# Fitting an antibody to a helix and strand of a DUF4911 protein

This site on a bacterial DUF4911 domain-containing protein poses a mixed chemical problem. A helix sets acidic and amide side chains among hydrophobic ones, and a neighboring loop leads into a strand bearing lysines. A binder has to accommodate both kinds of charge while covering the nonpolar surface between them.

Target sequence: MTYSLYYQAEIPKQFGWYITAILRSHDHLAFDRTIDVQKNIFEFFISPDKEEEFLYFMQLMEQKGAALNVKKLPNRLKP

Starting antibody Fv: VH: QVQLQESGPGLVAPSQSLSITCTVSGFSLSRRQVNWVRQPPGKGLEWLGMIKHNGGTFYNSALKSRLSISKDNSKSQVFLKMNSLHTDDTARYYCARQVLRYLDYWGQGTTLTVSS VL: DIVLTQSPASLSASVGETVTITCRASGNIGNYLAWYQQKQGKSPQLLVYYADTLADGVPSRFSGSGSGTQYSLKINSLQPDDFGSYYCQHSNGSSLTFGGGTKLEIK

Every structure and binding outcome described here is computed, and none is measured. Residues are numbered sequentially along each chain, rather than by an antibody convention. Antibody residues are marked heavy or light, and unmarked residues belong to the target.

At the start, the heavy chain lies mainly along the helix, from E52 to Q63, while the light chain meets N69, K71 and K72 in the loop and strand. Each mutant is compared with the parent, the best design up to that point.

## Heavy R32I/L100V

What happens when small branched side chains replace heavy R32 in CDR-H1 and heavy L100 in CDR-H3?

Result: Predicted binding is about the same, and the parent stays. Heavy R32 forms a salt bridge with E52 and a hydrogen bond to its backbone, whereas isoleucine simply rests against it. Heavy V100 keeps the leucine's contact with V70, touches E62 and makes a backbone hydrogen bond to Q59. Around E52, heavy R97 loses its salt bridge, heavy R31 gains one, and heavy S28 adds a backbone hydrogen bond. These gains and losses may cancel.

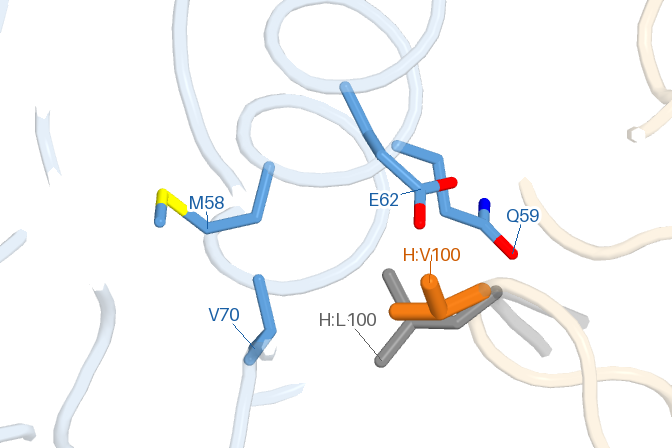
Heavy L100V beside target M58, Q59, E62 and V70, with the old side chain gray, the new one orange and the target's residues blue. These views use one predicted model apiece and draw its polar contacts as dashes; some don't hold up in repeat predictions, and the text doesn't count them.

## Heavy R32F

How does an aromatic ring at heavy 32 compare with arginine?

Result: The substitution is predicted to improve binding, and this mutant becomes the parent. Phenylalanine gives up the polar bonds to E52 but lies against E52, L55 and Q59. Heavy L100 also gains packing and a backbone hydrogen bond with Q59. Covering this stretch of helix with a broad nonpolar ring is probably worth more than an exposed salt bridge, which must compete with water.

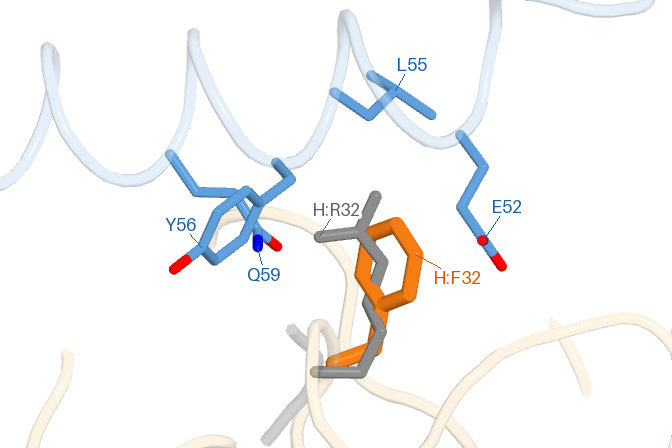
Heavy R32F with target E52, L55, Y56 and Q59.

## Heavy Y102R

What does arginine do in place of heavy Y102 in CDR-H3?

Result: The mutant comes out ahead in the prediction, so heavy R102 is carried forward with heavy F32. The tyrosine has no lasting contact with the target, but arginine hydrogen-bonds to the backbone of V70, and heavy L100 now also touches E62. A long, flexible donor seems well suited to reaching an available backbone carbonyl on the target's loop.

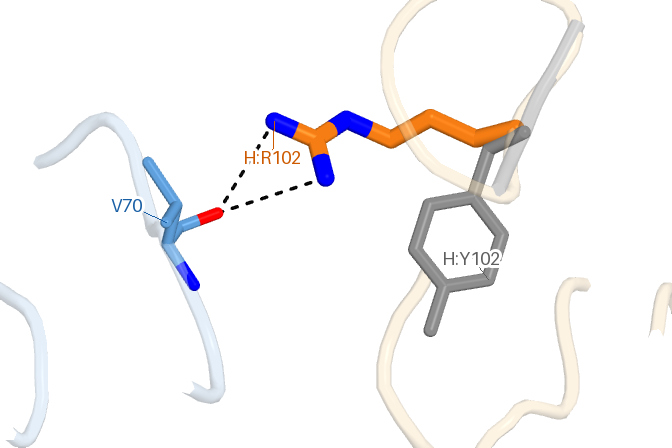
Heavy Y102R with target V70.

## Heavy S28I/V99I

What follows from placing isoleucine at heavy 28 in CDR-H1 and heavy 99 in CDR-H3?

Result: The calculation finds little difference, and neither substitution is kept. Heavy I28 retains the serine's backbone hydrogen bond to E52 and adds packing there. Heavy I99 sits against L55 just as valine does, while heavy L100 loses its backbone hydrogen bond to Q59. The extra bulk brings no evident net gain.

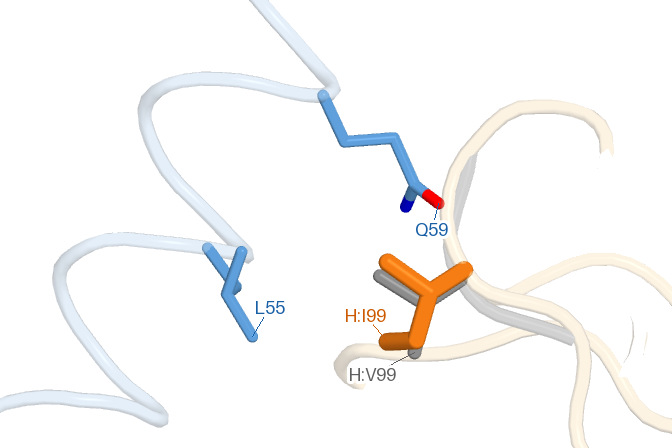
Heavy V99I with target L55 and Q59.

## Heavy S28M

How does methionine fare at heavy 28?

Result: Mutant and parent are level in the prediction, so serine remains. The backbone hydrogen bond to E52 persists, and heavy F32 picks up contact with Y56. Serine, isoleucine and methionine all support that bond, which suggests that this position contributes mainly through its main chain.

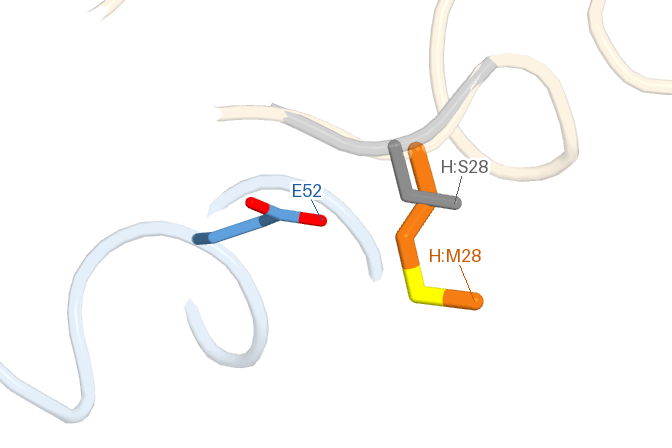
Heavy S28M with target E52.

## Heavy F32Y

What is the effect of adding a hydroxyl to the ring at heavy 32?

Result: This mutant is a far poorer predicted binder and is set aside. Tyrosine still lies against E52 and L55 and gains a hydrogen bond to the E52 backbone, but it loses phenylalanine's contact with Q59. The hydroxyl may be costly to bury or may displace the ring, although the contacts alone do not explain so large a drop. An added hydrogen bond is no guarantee of a better design.

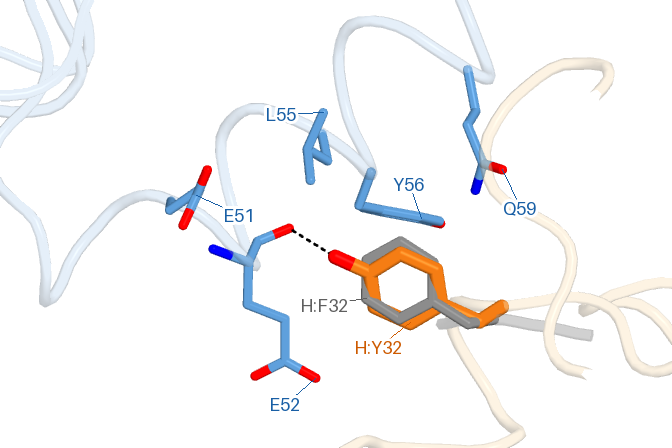
Heavy F32Y with target E51, E52, L55, Y56 and Q59.

## Heavy F27L and light D56G

What happens with leucine at heavy 27 in CDR-H1 and glycine at light 56 in CDR-L2?

Result: Predicted binding hardly moves, and the parent is retained. Either side chain at heavy 27 only grazes E52. Glycine removes the salt bridge between light D56 and K72, while heavy R101 gains packing with E62. That salt bridge appears dispensable, though compensation within this mutant cannot be excluded.

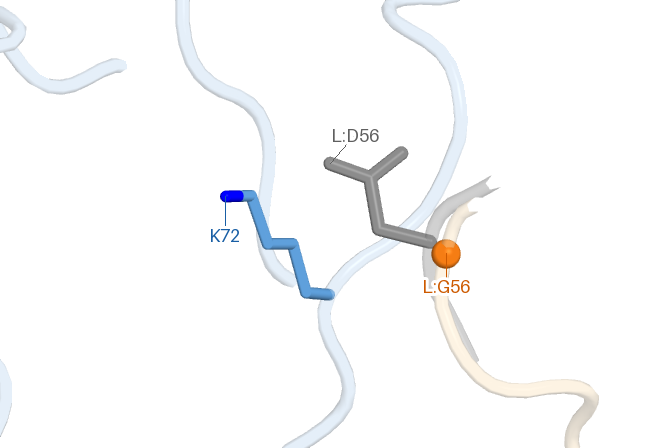
Light D56G with target K72.

## Heavy R101A

What does shortening heavy R101 in CDR-H3 to alanine do?

Result: The calculation favors neither version, and arginine stays. Its salt bridge with E62 disappears, alanine makes no regular contact, and heavy F32 gains contact with Y56. The charge pair probably contributes little overall, perhaps because water solvates both partners well when they separate.

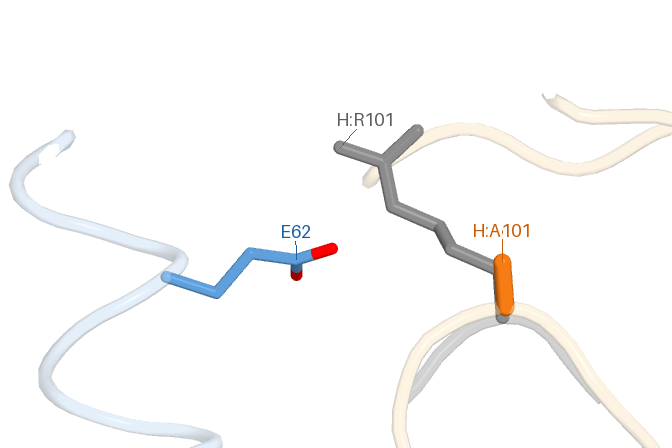
Heavy R101A with target E62.

## Heavy R31L

How does leucine compare with arginine at heavy 31 in CDR-H1?

Result: The substitution is predicted to impair binding and is not kept. Arginine lies along E52, E53 and Y56, forms a salt bridge with E52 and makes a backbone hydrogen bond to Q59. Leucine keeps only the packing with E52 and Y56.

Other contacts shift too. Light Y50 loses its hydrogen bond to E62 and its contact with V70, light Y32 gains hydrogen bonds to E62 and the N69 backbone, and heavy R101 settles against E62. Arginine probably suits heavy 31 because it offers both a long packing surface and a positive charge near neighboring glutamates.

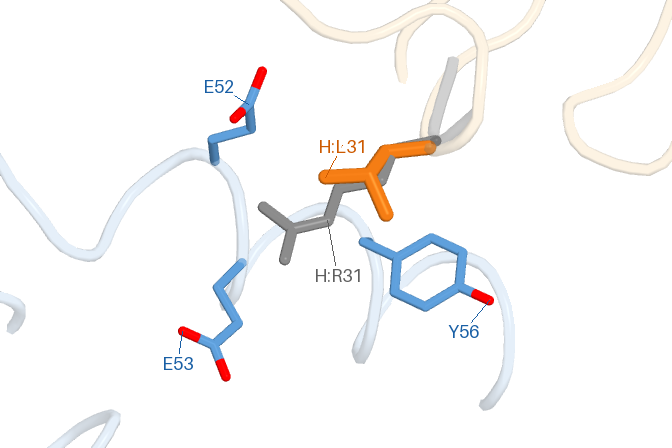
Heavy R31L with target E52, E53 and Y56.

## Heavy Q33N and light G93R

What comes of asparagine at heavy 33 in CDR-H1 together with arginine at light 93 in CDR-L3?

Result: The mutant is a better predicted binder, and both substitutions pass into the new parent. Heavy Q33 touches the target in the starting design but no longer does so consistently, and neither does asparagine. Light R93 reaches where glycine cannot, lying against Q63 and hydrogen-bonding to its backbone, while light Y50 loses its hydrogen bond to E62. The new contact near the helix end is a plausible source of the gain, but neither substitution is tested alone.

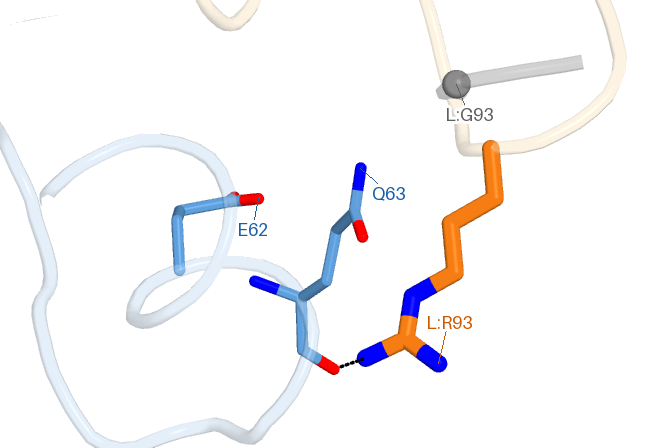
Light G93R with target E62 and Q63.

## Heavy S30T/F32M

How does CDR-H1 respond to threonine at heavy 30 and methionine at heavy 32?

Result: Predicted binding is essentially unchanged, and the parent stands. Threonine, like serine, only brushes Y56. Methionine covers E52 and L55, as phenylalanine does in this parent. Aromaticity therefore seems unnecessary at heavy 32. Since the earlier isoleucine touches only E52 and tyrosine fares much worse, the likely preference is for a wholly nonpolar side chain that also reaches L55.

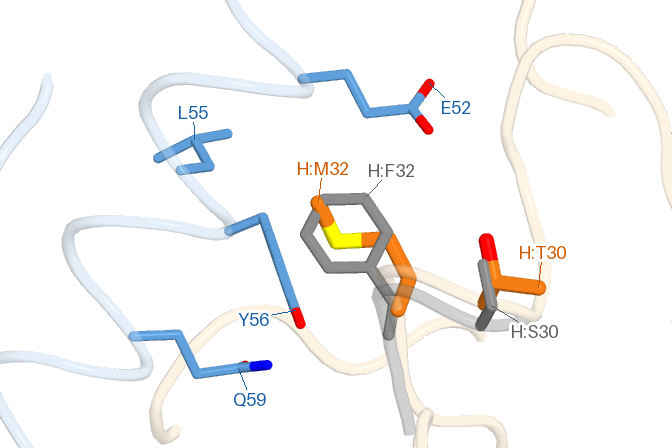
Heavy S30T/F32M with target E52, L55, Y56 and Q59.

## Light N31G/Y50K

What happens with glycine at light 31 in CDR-L1 and lysine at light 50 in CDR-L2?

Result: The pair is strongly disfavored by the calculation and is dropped. Glycine removes the hydrogen bond from light N31 to N69. Tyrosine at light 50 spans N69, V70 and K71, whereas lysine keeps N69 and K71 but loses V70. New hydrogen bonds to N69 from light K50 and light Y32 do not make up the difference. Lost ring packing and a positive charge beside K71 may both matter, but their effects cannot be separated from that of the glycine.

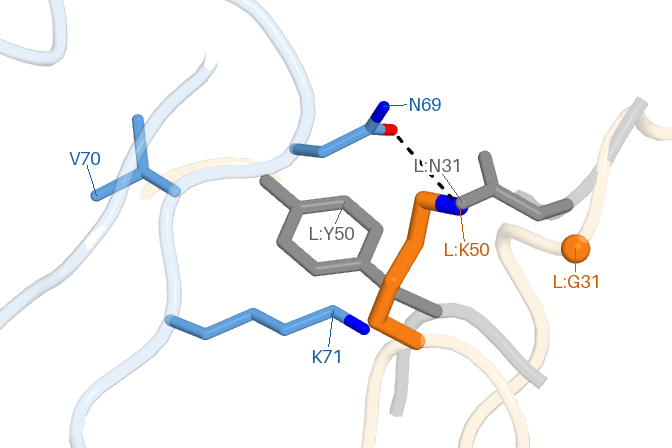
Light N31G/Y50K with target N69, V70 and K71.

## Light Y50F

What is the effect of removing the hydroxyl from light Y50?

Result: The mutant comes out behind in the prediction, so tyrosine stays. Phenylalanine still rests on N69 and K71 but loses V70, and light N31 loses its hydrogen bond to N69. The same contacts vanish in the preceding mutant. The hydroxyl has no steady hydrogen bond to the target in this parent, so it may help by positioning the ring and its neighbors.

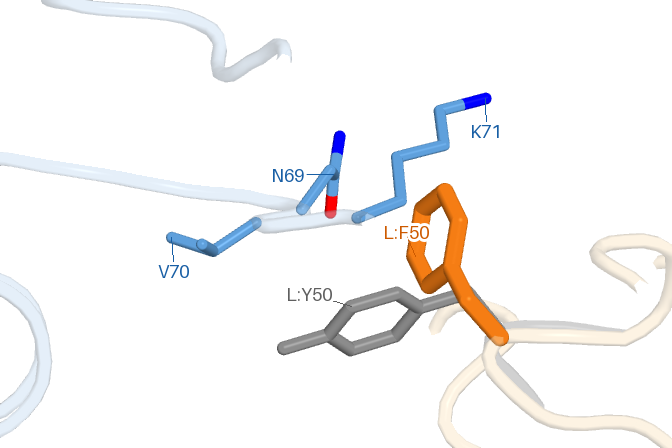
Light Y50F with target N69, V70 and K71.

## Light L96I

Does exchanging leucine for its isomer at light 96 in CDR-L3 matter?

Result: The prediction shows no real change, and leucine is retained. Neither side chain holds a contact with the target, and the similar size and chemistry probably leave the loop undisturbed.

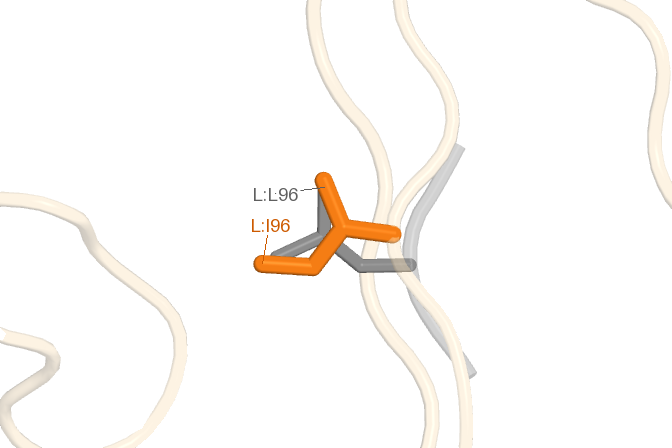
Light L96I, with no target residue close enough to be drawn.

## Heavy N54D

What does a negative charge at heavy 54 in CDR-H2 do?

Result: The substitution is roughly neutral for predicted binding and is not adopted. Neither asparagine nor aspartate engages the target, so the charge probably lies too far away to matter.

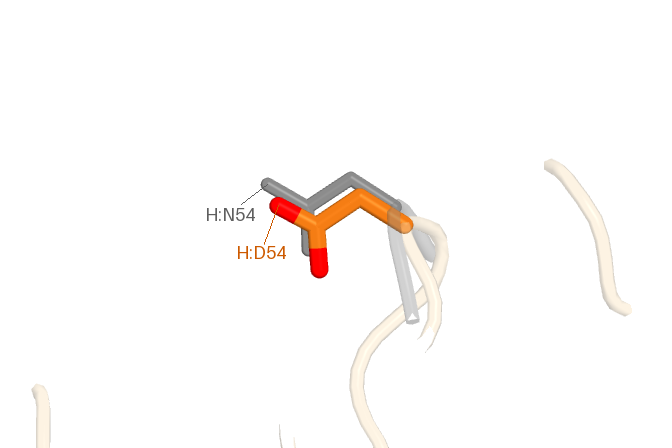
Heavy N54D, with no target residue close enough to be drawn.

## The final design

The best design carries heavy R32F/Q33N/Y102R and light G93R. It is a far better predicted binder than the starting antibody, although confidence in its modelled interface is only moderate.

Final sequence: VH: QVQLQESGPGLVAPSQSLSITCTVSGFSLSRFNVNWVRQPPGKGLEWLGMIKHNGGTFYNSALKSRLSISKDNSKSQVFLKMNSLHTDDTARYYCARQVLRRLDYWGQGTTLTVSS VL: DIVLTQSPASLSASVGETVTITCRASGNIGNYLAWYQQKQGKSPQLLVYYADTLADGVPSRFSGSGSGTQYSLKINSLQPDDFGSYYCQHSNRSSLTFGGGTKLEIK

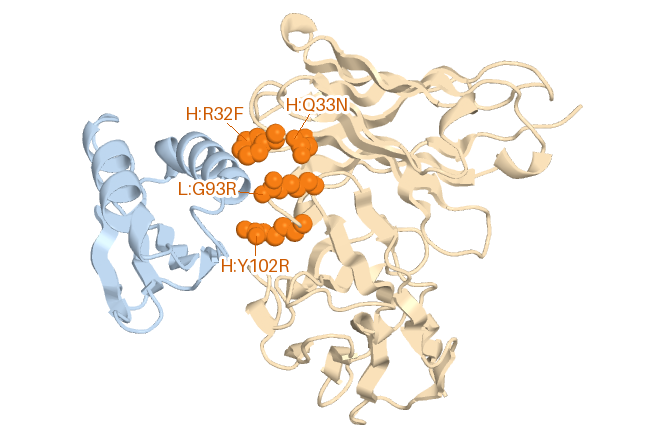
The whole final complex, with the target pale blue, the binder pale orange and the side chains that differ from the start as orange spheres.

## What this target wants from a binder

Along the helix, the predictions favor arginine at heavy 31, where it packs on Y56 and pairs with E52, beside a nonpolar side chain at heavy 32 that covers E52 and L55. Phenylalanine serves there, and methionine appears comparable. Heavy V99 and L100 extend the hydrophobic contact across L55 and V70.

At the helix end and loop, they favor long donors that reach the target's backbone: heavy R102 at V70 and, with less certain credit, light R93 at Q63. They also favor tyrosine at light 50 across N69, V70 and K71, with light N31 bonded to N69. Light Y49 and T53 contact K71 as well, but remain untested.

The calculations argue against tyrosine at heavy 32, leucine at heavy 31, phenylalanine at light 50 and the light N31G/Y50K pair. The salt bridges to E62 and K72 appear optional, and added bulk at heavy 28 or 99 shows no predicted benefit.